# Fitting a helical minibinder to a DUF1840 protein

The starting design is a 75-residue minibinder that rests mainly its third and fourth helices against a DUF1840 domain-containing protein from Comamonadaceae. All structures and effects on binding described here are computed, and none is a laboratory measurement.

Target sequence: MLYKFKSKVASDVIMLEPNGRQILALWGRTGEESLRKGILLAADMPVAISALEEAIAKEEAQRAQAALEAQEKGEDTTPTGVSLRQRATPLLDMARRSMAAGKDITWGV

Starting binder: MSLIELFEKLNKKEQKKILKKMFEIFKELIKEGDFDDEDKELIKEAEEMFKKDDNPNVVYIFYFLIDLLIKKMNQ

Modelled complex:
């Protein structure tokens, strides 16, 4: 299943289902219906942006600490895969533009 | 330096060139039966975003394709 986030002031953002569910959980959407379709109101963008930024900062701190511990052990510190910041940045851009324009973000509709 | 970091340091012209080649590779993988119908639709959607937009978010599209490859490698 594919998540597609839409706003009138930004290009659509698509995500693999597990990644979209992760983001929606940060926005407090955990019920089956709200995961399937919903709306993030323009008035709620500041809280939604802060939740994403906080989750990104937590992951980066955890990865930085793990990399220091691996380096102290002489282990490989090369990152693998895509980070939360990389996945979430287009949604942050969409949310900031939507907030400035007074527009909502939708999914599943 | 990871492959993702190397891609991020390229200019946009080079990034677009690499994405075009990646979509050609994905199309060959589809032809050989390496992707199911759901993943074919995901790849089609990503390519439409790349082609339709005058200023596509090439770095995001690259991340999306890498996520899809990693998903397939783990199956």
């Amino acid at each position: 299943m594919l998540y597609k986030f839409k706003s009138k002031v930004a290009s659509d953002v698509i995500m693999l289902e597990p990644n979209g569910r992760q983001i929606l959980a940060l926005w407090g959407r955990t019920g089956e219906e709200s995961l399937r379709k919903g709306i993030l109101l323009a008035a709620d963008m500041p809280v939604a942006i802060s939740a994403l930024e906080e989750a990104i900062a937590k992951e980066e701190a955890q990865r930085a600490q793990a990399a220091l511990e691996a380096q102290e052990k002489g282990e490989d510190t090369t990152p693998t895969g895509v980070s939360l910041r990389q996945r979430a940045t287009p949604l942050l851009d969409m949310a900031r533009r939507s907030m400035a324009a007074g527009k909502d973000i939708t999914w599943g509709v | 330096m990871s492959l993702i970091e190397l891609f991020e340091k390229l200019n946009k012209k080079e990034q677009k060139k690499i994405l075009k080649k990646m979509f050609e590779i994905f199309k060959e993988l589809i032809k050989e039966g390496d992707f199911d119908d759901e993943d074919k639709e995901l790849i089609k959607e990503a390519e439409e975003m790349f082609k339709k937009d005058d200023n596509p978010n090439v770095v995001y599209i690259f991340y999306f394709l890498i996520d899809l490859l990693i998903k397939k490698m783990n199956q």

On binder helix 4, Tyr60 and Phe64 lie against the target's strands around Ile14, Tyr63 and Ile66 touch target Val82, and Asp67 pairs with target Asn19 and Arg87. Helix 3 runs past target Met1, Leu2, Lys4 and Ile14, while helix 1 reaches target Gly81, Val82 and Gln86.

Each design makes one replacement in the binder and is compared with the reference, meaning the best design so far.

## Helix 4 and the loop leading into it

Problem: Choose one label for changing tyrosine 63 to methionine in helix 4: beneficial, detrimental or neutral.

Solution: Strongly detrimental, by prediction, so the starting design remains the reference. Tyr63 packs against target Val82 and Gln86. With methionine, the binder cannot be placed reliably, so the new contacts are unknown. A broad, rigid ring may provide support that a flexible chain cannot.

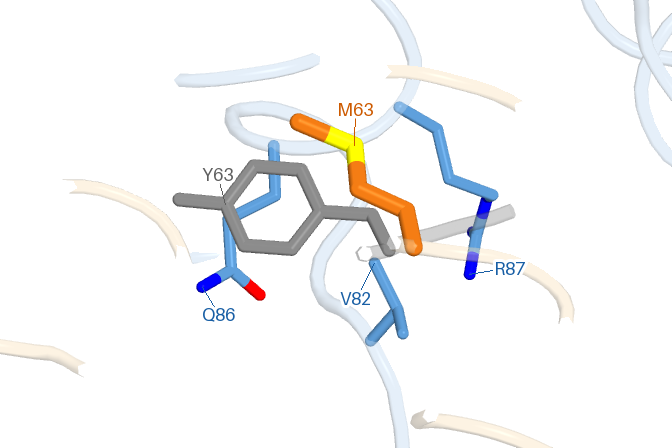
Tyrosine 63 to methionine near target Val82, Gln86 and Arg87, with the old side chain gray, the new one orange and target residues blue. Dashes in these pictures mark polar contacts in a single prediction; the description keeps to bonds found in a majority of the models.

Problem: In the computational model, does changing asparagine 55 to glutamate, in the loop before helix 4, tighten or loosen the complex?

Solution: It tightens the modelled complex, and this design becomes the reference. The replacement adds a negative charge, but neither residue keeps a consistent contact with the target in this comparison, so the contacts leave the gain unexplained.

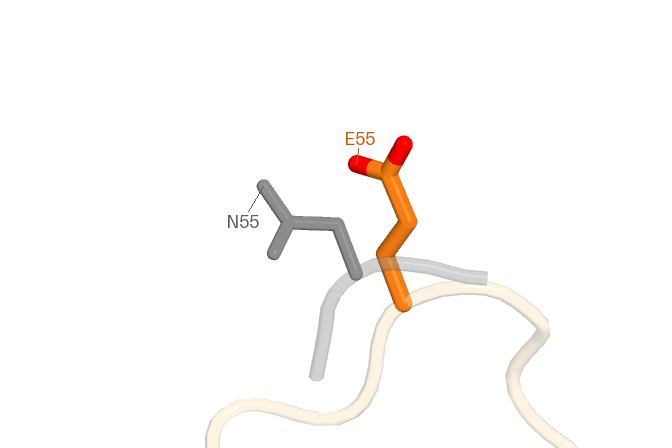
Asparagine 55 to glutamate, with no target residue near enough to draw.

Problem: Should I expect changing tyrosine 60 to asparagine in helix 4 to boost binding?

Solution: Yes, a large boost is predicted, and Asn60 joins Glu55 in the reference. In the preceding reference, Tyr60 packs only against target Pro90. Asn60 keeps that contact, adds target Val13 and hydrogen-bonds to the backbone of target Ile14. Elsewhere, binder Leu42 gains contact with target Met1 and binder Met49 with target Asp12, although binder Asp53 now sits near the like charge of Asp12. A short amide suits an exposed strand backbone, and removing the ring may let the surfaces settle closer.

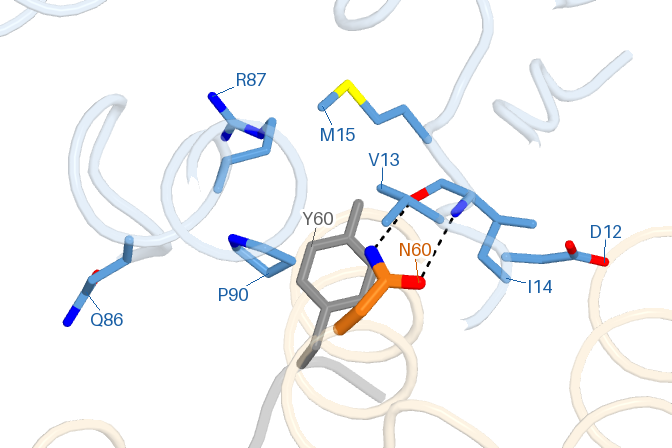
Tyrosine 60 to asparagine near target Val13, Ile14 and Pro90.

Problem: Does changing asparagine 57 to valine, in the same loop as Glu55, leave binding intact?

Solution: No, it impairs predicted binding, and Asn57 stays. Asparagine only grazes target Ser11, Asp12 and Pro90, whereas valine packs against Ser11 and Pro90. The added packing does not account for the decline. Perhaps a branched, nonpolar residue suits the loop's shape or its polar surroundings less well.

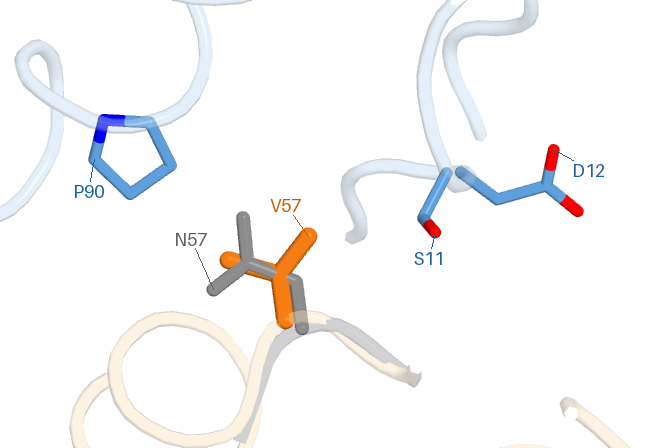
Asparagine 57 to valine near target Ser11, Asp12 and Pro90.

## Helices 3 and 2

Problem: I'm tempted to drop the replacement of leucine 42 with glutamine, in helix 3, from the panel. Would that mean missing a better binder?

Solution: No, it is predicted to bind about the same, and Leu42 stays. Leucine packs against target Met1 and Leu2. Glutamine keeps the Leu2 contact and hydrogen-bonds to the Met1 backbone, while binder Glu38 ends up near the like charge of target Glu17. These gains and losses may cancel.

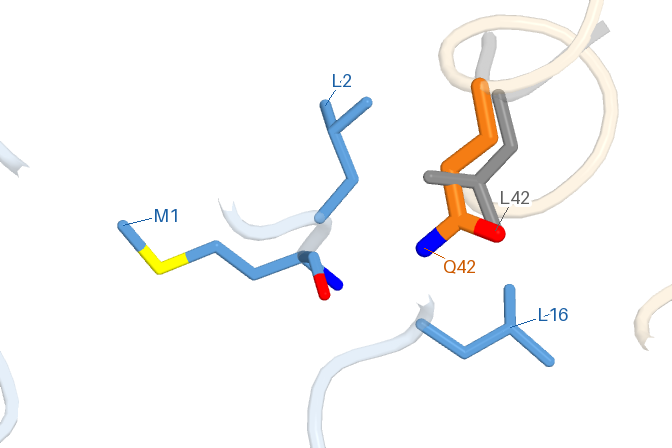
Leucine 42 to glutamine near target Met1, Leu2 and Leu16.

Problem: Is changing lysine 20 to arginine in helix 2 beneficial, detrimental or neutral?

Solution: Neutral in the model, so Lys20 is kept. Both side chains are positively charged, and neither makes lasting contact with the target.

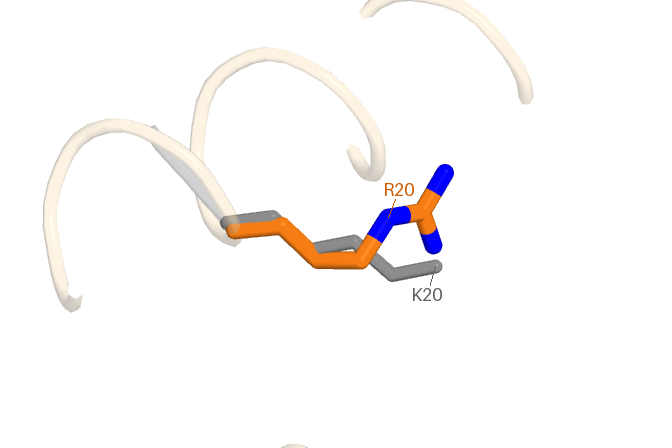
Lysine 20 to arginine, with no target residue within drawing range.

Problem: Does changing glutamate 45 to threonine in helix 3 tighten or loosen the modelled complex?

Solution: Neither; predicted binding is about unchanged, and Glu45 remains. Glutamate packs against target Leu2 and forms a salt bridge with target Lys4. Threonine retains only the packing. The bridge seems to contribute little, as is common for charge pairs that water can reach.

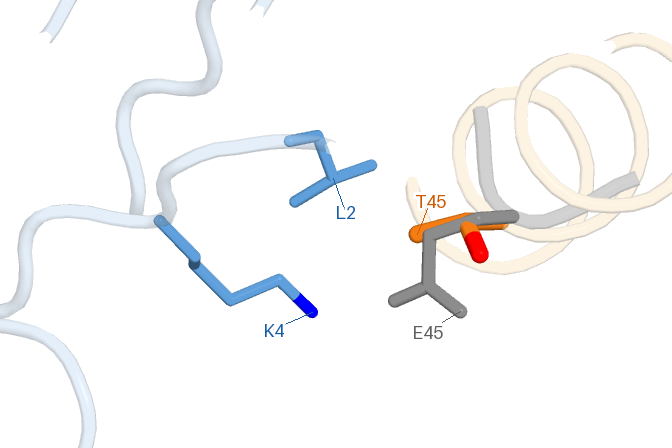
Glutamate 45 to threonine beside target Leu2 and Lys4.

## Around target Asp12 and along the rim

Problem: Should I expect stronger binding from changing asparagine 60 to methionine in helix 4?

Solution: No, expect a steep decline; the reference keeps Asn60. Methionine packs against target Val13, Ile14 and Pro90 but cannot make asparagine's hydrogen bond to the Ile14 backbone. Binder Leu42 also loses target Met1, binder Tyr63 loses target Pro90, and binder Asp53 moves away from target Asp12. Since tyrosine and methionine both trail asparagine, the site appears to favor a compact polar group over bulk.

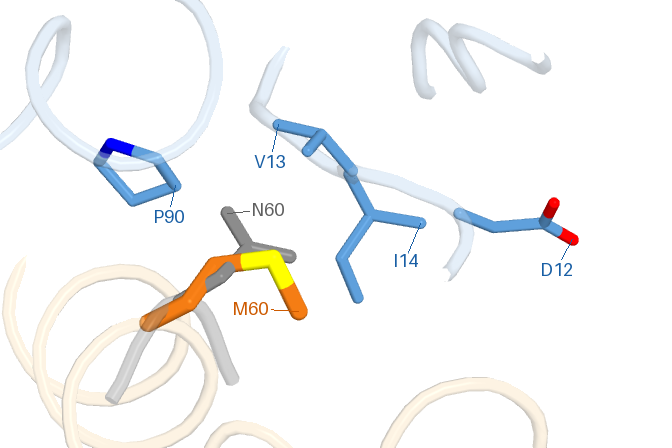
Asparagine 60 to methionine near target Asp12, Val13, Ile14 and Pro90.

Problem: Is binding left intact by changing aspartate 53 to glutamine, in the loop after helix 3?

Solution: Yes, predicted binding is essentially untouched, and Asp53 stays. Aspartate lies close to target Asp12, which is also negative. Glutamine instead packs against Asp12 and hydrogen-bonds to it. That looks like better chemistry, but the lack of gain suggests the original repulsion costs little.

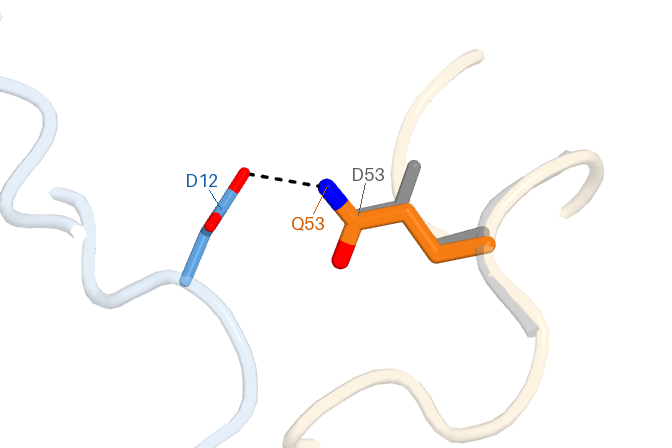
Aspartate 53 to glutamine beside target Asp12.

Problem: If I skip changing leucine 68 to phenylalanine in helix 4, would I miss a better binder?

Solution: No, the two are expected to bind similarly, and Leu68 is retained. Either side chain merely brushes target Leu16, so the larger ring finds no substantial new surface to cover.

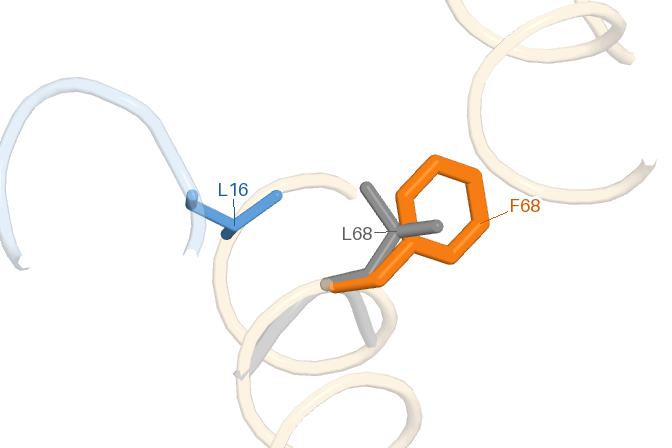
Leucine 68 to phenylalanine near target Leu16.

Problem: Which label fits changing isoleucine 70 to methionine in helix 4: beneficial, detrimental or neutral?

Solution: Neutral, as computed, and Ile70 stays. Both residues pack against target Gly81. Glycine has no side chain to fit around, which may explain why either nonpolar shape serves.

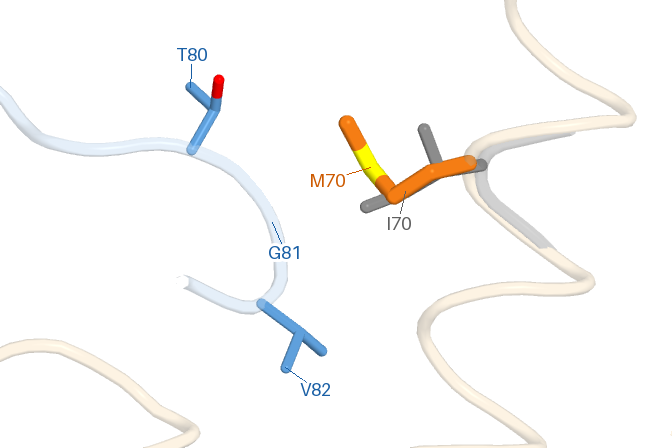
Isoleucine 70 to methionine near target Thr80, Gly81 and Val82.

Problem: In the model, does changing serine 2 to threonine, just before helix 1, make the complex tighter or looser?

Solution: Neither; the modelled complex holds about as well, and Ser2 remains. Serine has no regular contact with the target. Threonine, larger by a methyl group, just reaches target Pro79, apparently too lightly to matter.

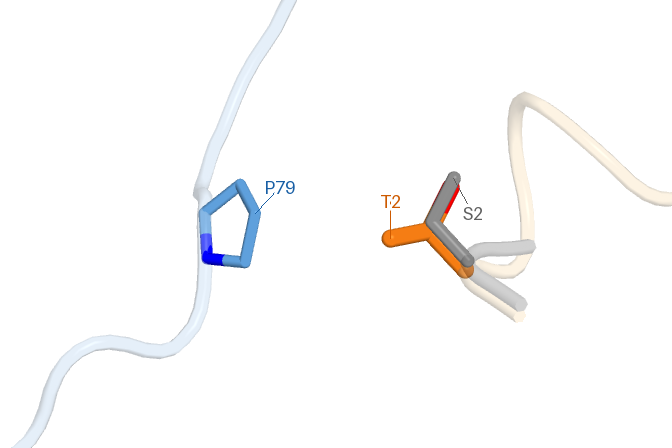
Serine 2 to threonine near target Pro79.

Problem: Is changing glutamate 28 to isoleucine in helix 2 likely to boost binding?

Solution: No, expect no real change, and Glu28 is kept. Neither residue engages the target consistently, so the new nonpolar side chain has no partner there to bury itself against.

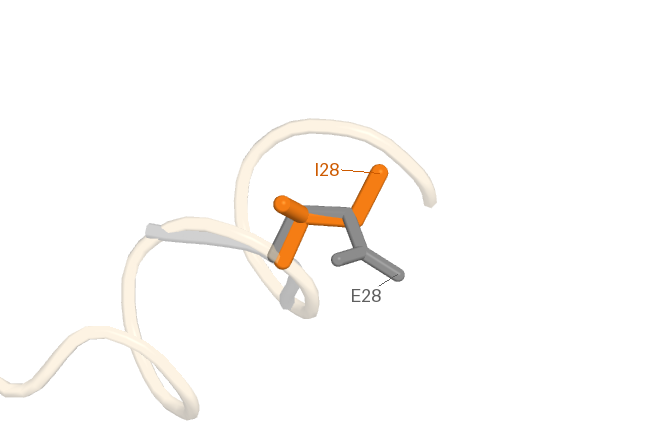
Glutamate 28 to isoleucine, with no target residue close enough to show.

## The target's strands and the Ser11 loop

Problem: Does changing phenylalanine 64 to arginine in helix 4 leave binding intact?

Solution: No, it severely impairs predicted binding, and Phe64 stays. The ring packs against target Leu2, Ile14, Met15 and Leu16. With arginine, the binder adopts a different pose, and position 64 touches only Ile14. This nonpolar patch probably anchors the complex, and a charged group would be costly to bury in it.

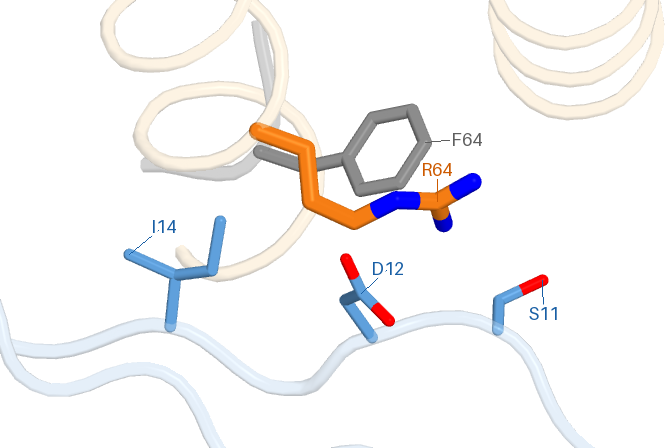
Phenylalanine 64 to arginine near target Ser11, Asp12 and Ile14, with the old binder laid onto the new pose.

Problem: I'm tempted to leave out changing glutamate 55 to histidine, in the loop before helix 4. Would I be passing up a better binder?

Solution: No, its predicted binding is about equal, and Glu55 remains. In the current reference, Glu55 makes a backbone hydrogen bond with target Ser11, and histidine does the same. A backbone bond can survive a change of side chain. The result also suggests that negative charge is not what sets glutamate above asparagine here.

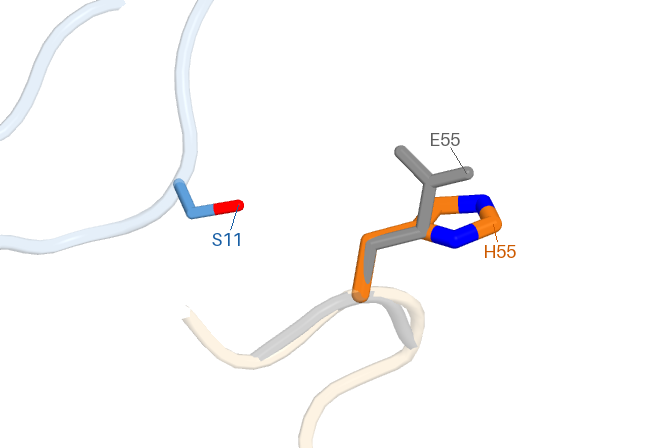
Glutamate 55 to histidine beside target Ser11.

Problem: Choose a label for changing aspartate 53 to phenylalanine, in the loop after helix 3: beneficial, detrimental or neutral.

Solution: Detrimental, according to the prediction, so Asp53 is retained. Phenylalanine removes the like-charge pairing with target Asp12 and packs against target Ser11 and Asp12. Aspartate and glutamine perform alike here, so the likely trouble is a bulky, nonpolar ring covering polar groups that it cannot hydrogen-bond with.

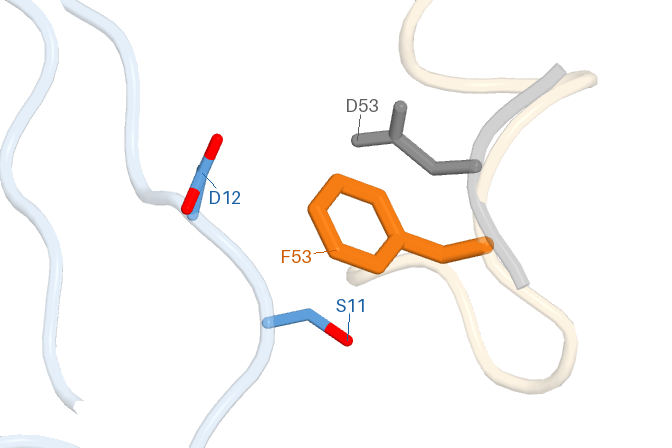
Aspartate 53 to phenylalanine near target Ser11 and Asp12.

Problem: Does changing methionine 49 to tryptophan in helix 3 tighten or loosen the computed complex?

Solution: It loosens the modelled complex greatly, and Met49 stays. Methionine packs against target Lys4, Asp12 and Ile14, but tryptophan touches only Ile14. Binder Ile4 also loses target Gly81, and binder Glu45 loses its salt bridge to target Lys4. That bridge proved dispensable with threonine, so the likelier cause is a large, rigid ring disturbing the wider fit.

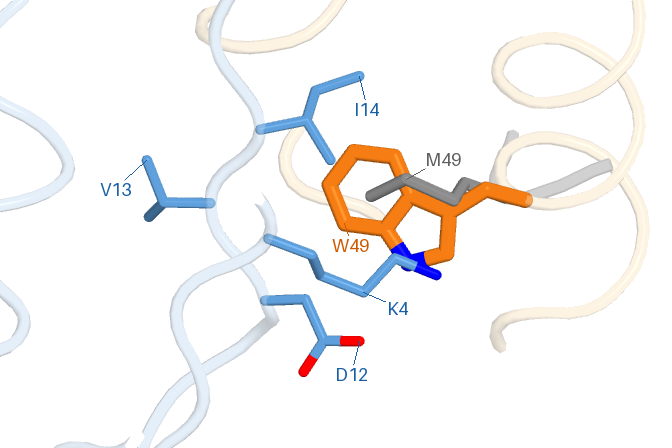
Methionine 49 to tryptophan near target Lys4, Asp12, Val13 and Ile14.

## What this target wants from a binder

The best design carries two replacements, asparagine 55 to glutamate and tyrosine 60 to asparagine. It is predicted to bind far better than the starting design, with a confidently modelled interface.

Final binder: MSLIELFEKLNKKEQKKILKKMFEIFKELIKEGDFDDEDKELIKEAEEMFKKDDEPNVVNIFYFLIDLLIKKMNQ

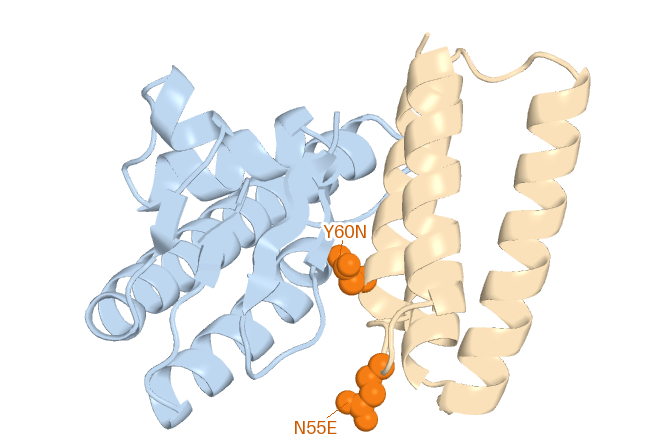
The whole final complex, with the target pale blue, the binder pale orange and the side chains that differ from the start as orange spheres.

The predictions favor an interface carried by binder helix 4. Position 64 suits an aromatic ring on target Leu2, Ile14, Met15 and Leu16, and position 63 suits tyrosine against target Val82, Gln86 and Pro90. Position 60 does best with a small amide that bonds to the target's Ile14 backbone. On helix 3, flexible Met49 fits across target Lys4, Asp12 and Ile14. Binder Asp67 keeps its links to target Asn19 and Arg87, though its importance is untested.

In the binder loop facing target Ser11 and Asp12, the models favor polar residues: aspartate or glutamine at 53, glutamate or histidine at 55, and asparagine at 57. Binder positions 2, 20, 28, 42, 45, 68 and 70 tolerate the replacements tried, without gain.

The predictions argue against arginine at 64, methionine at 63, bulk at 60, tryptophan at 49, and nonpolar replacements at 53 and 57. On this target, they reward a well-fitted side chain more than one that simply adds packing.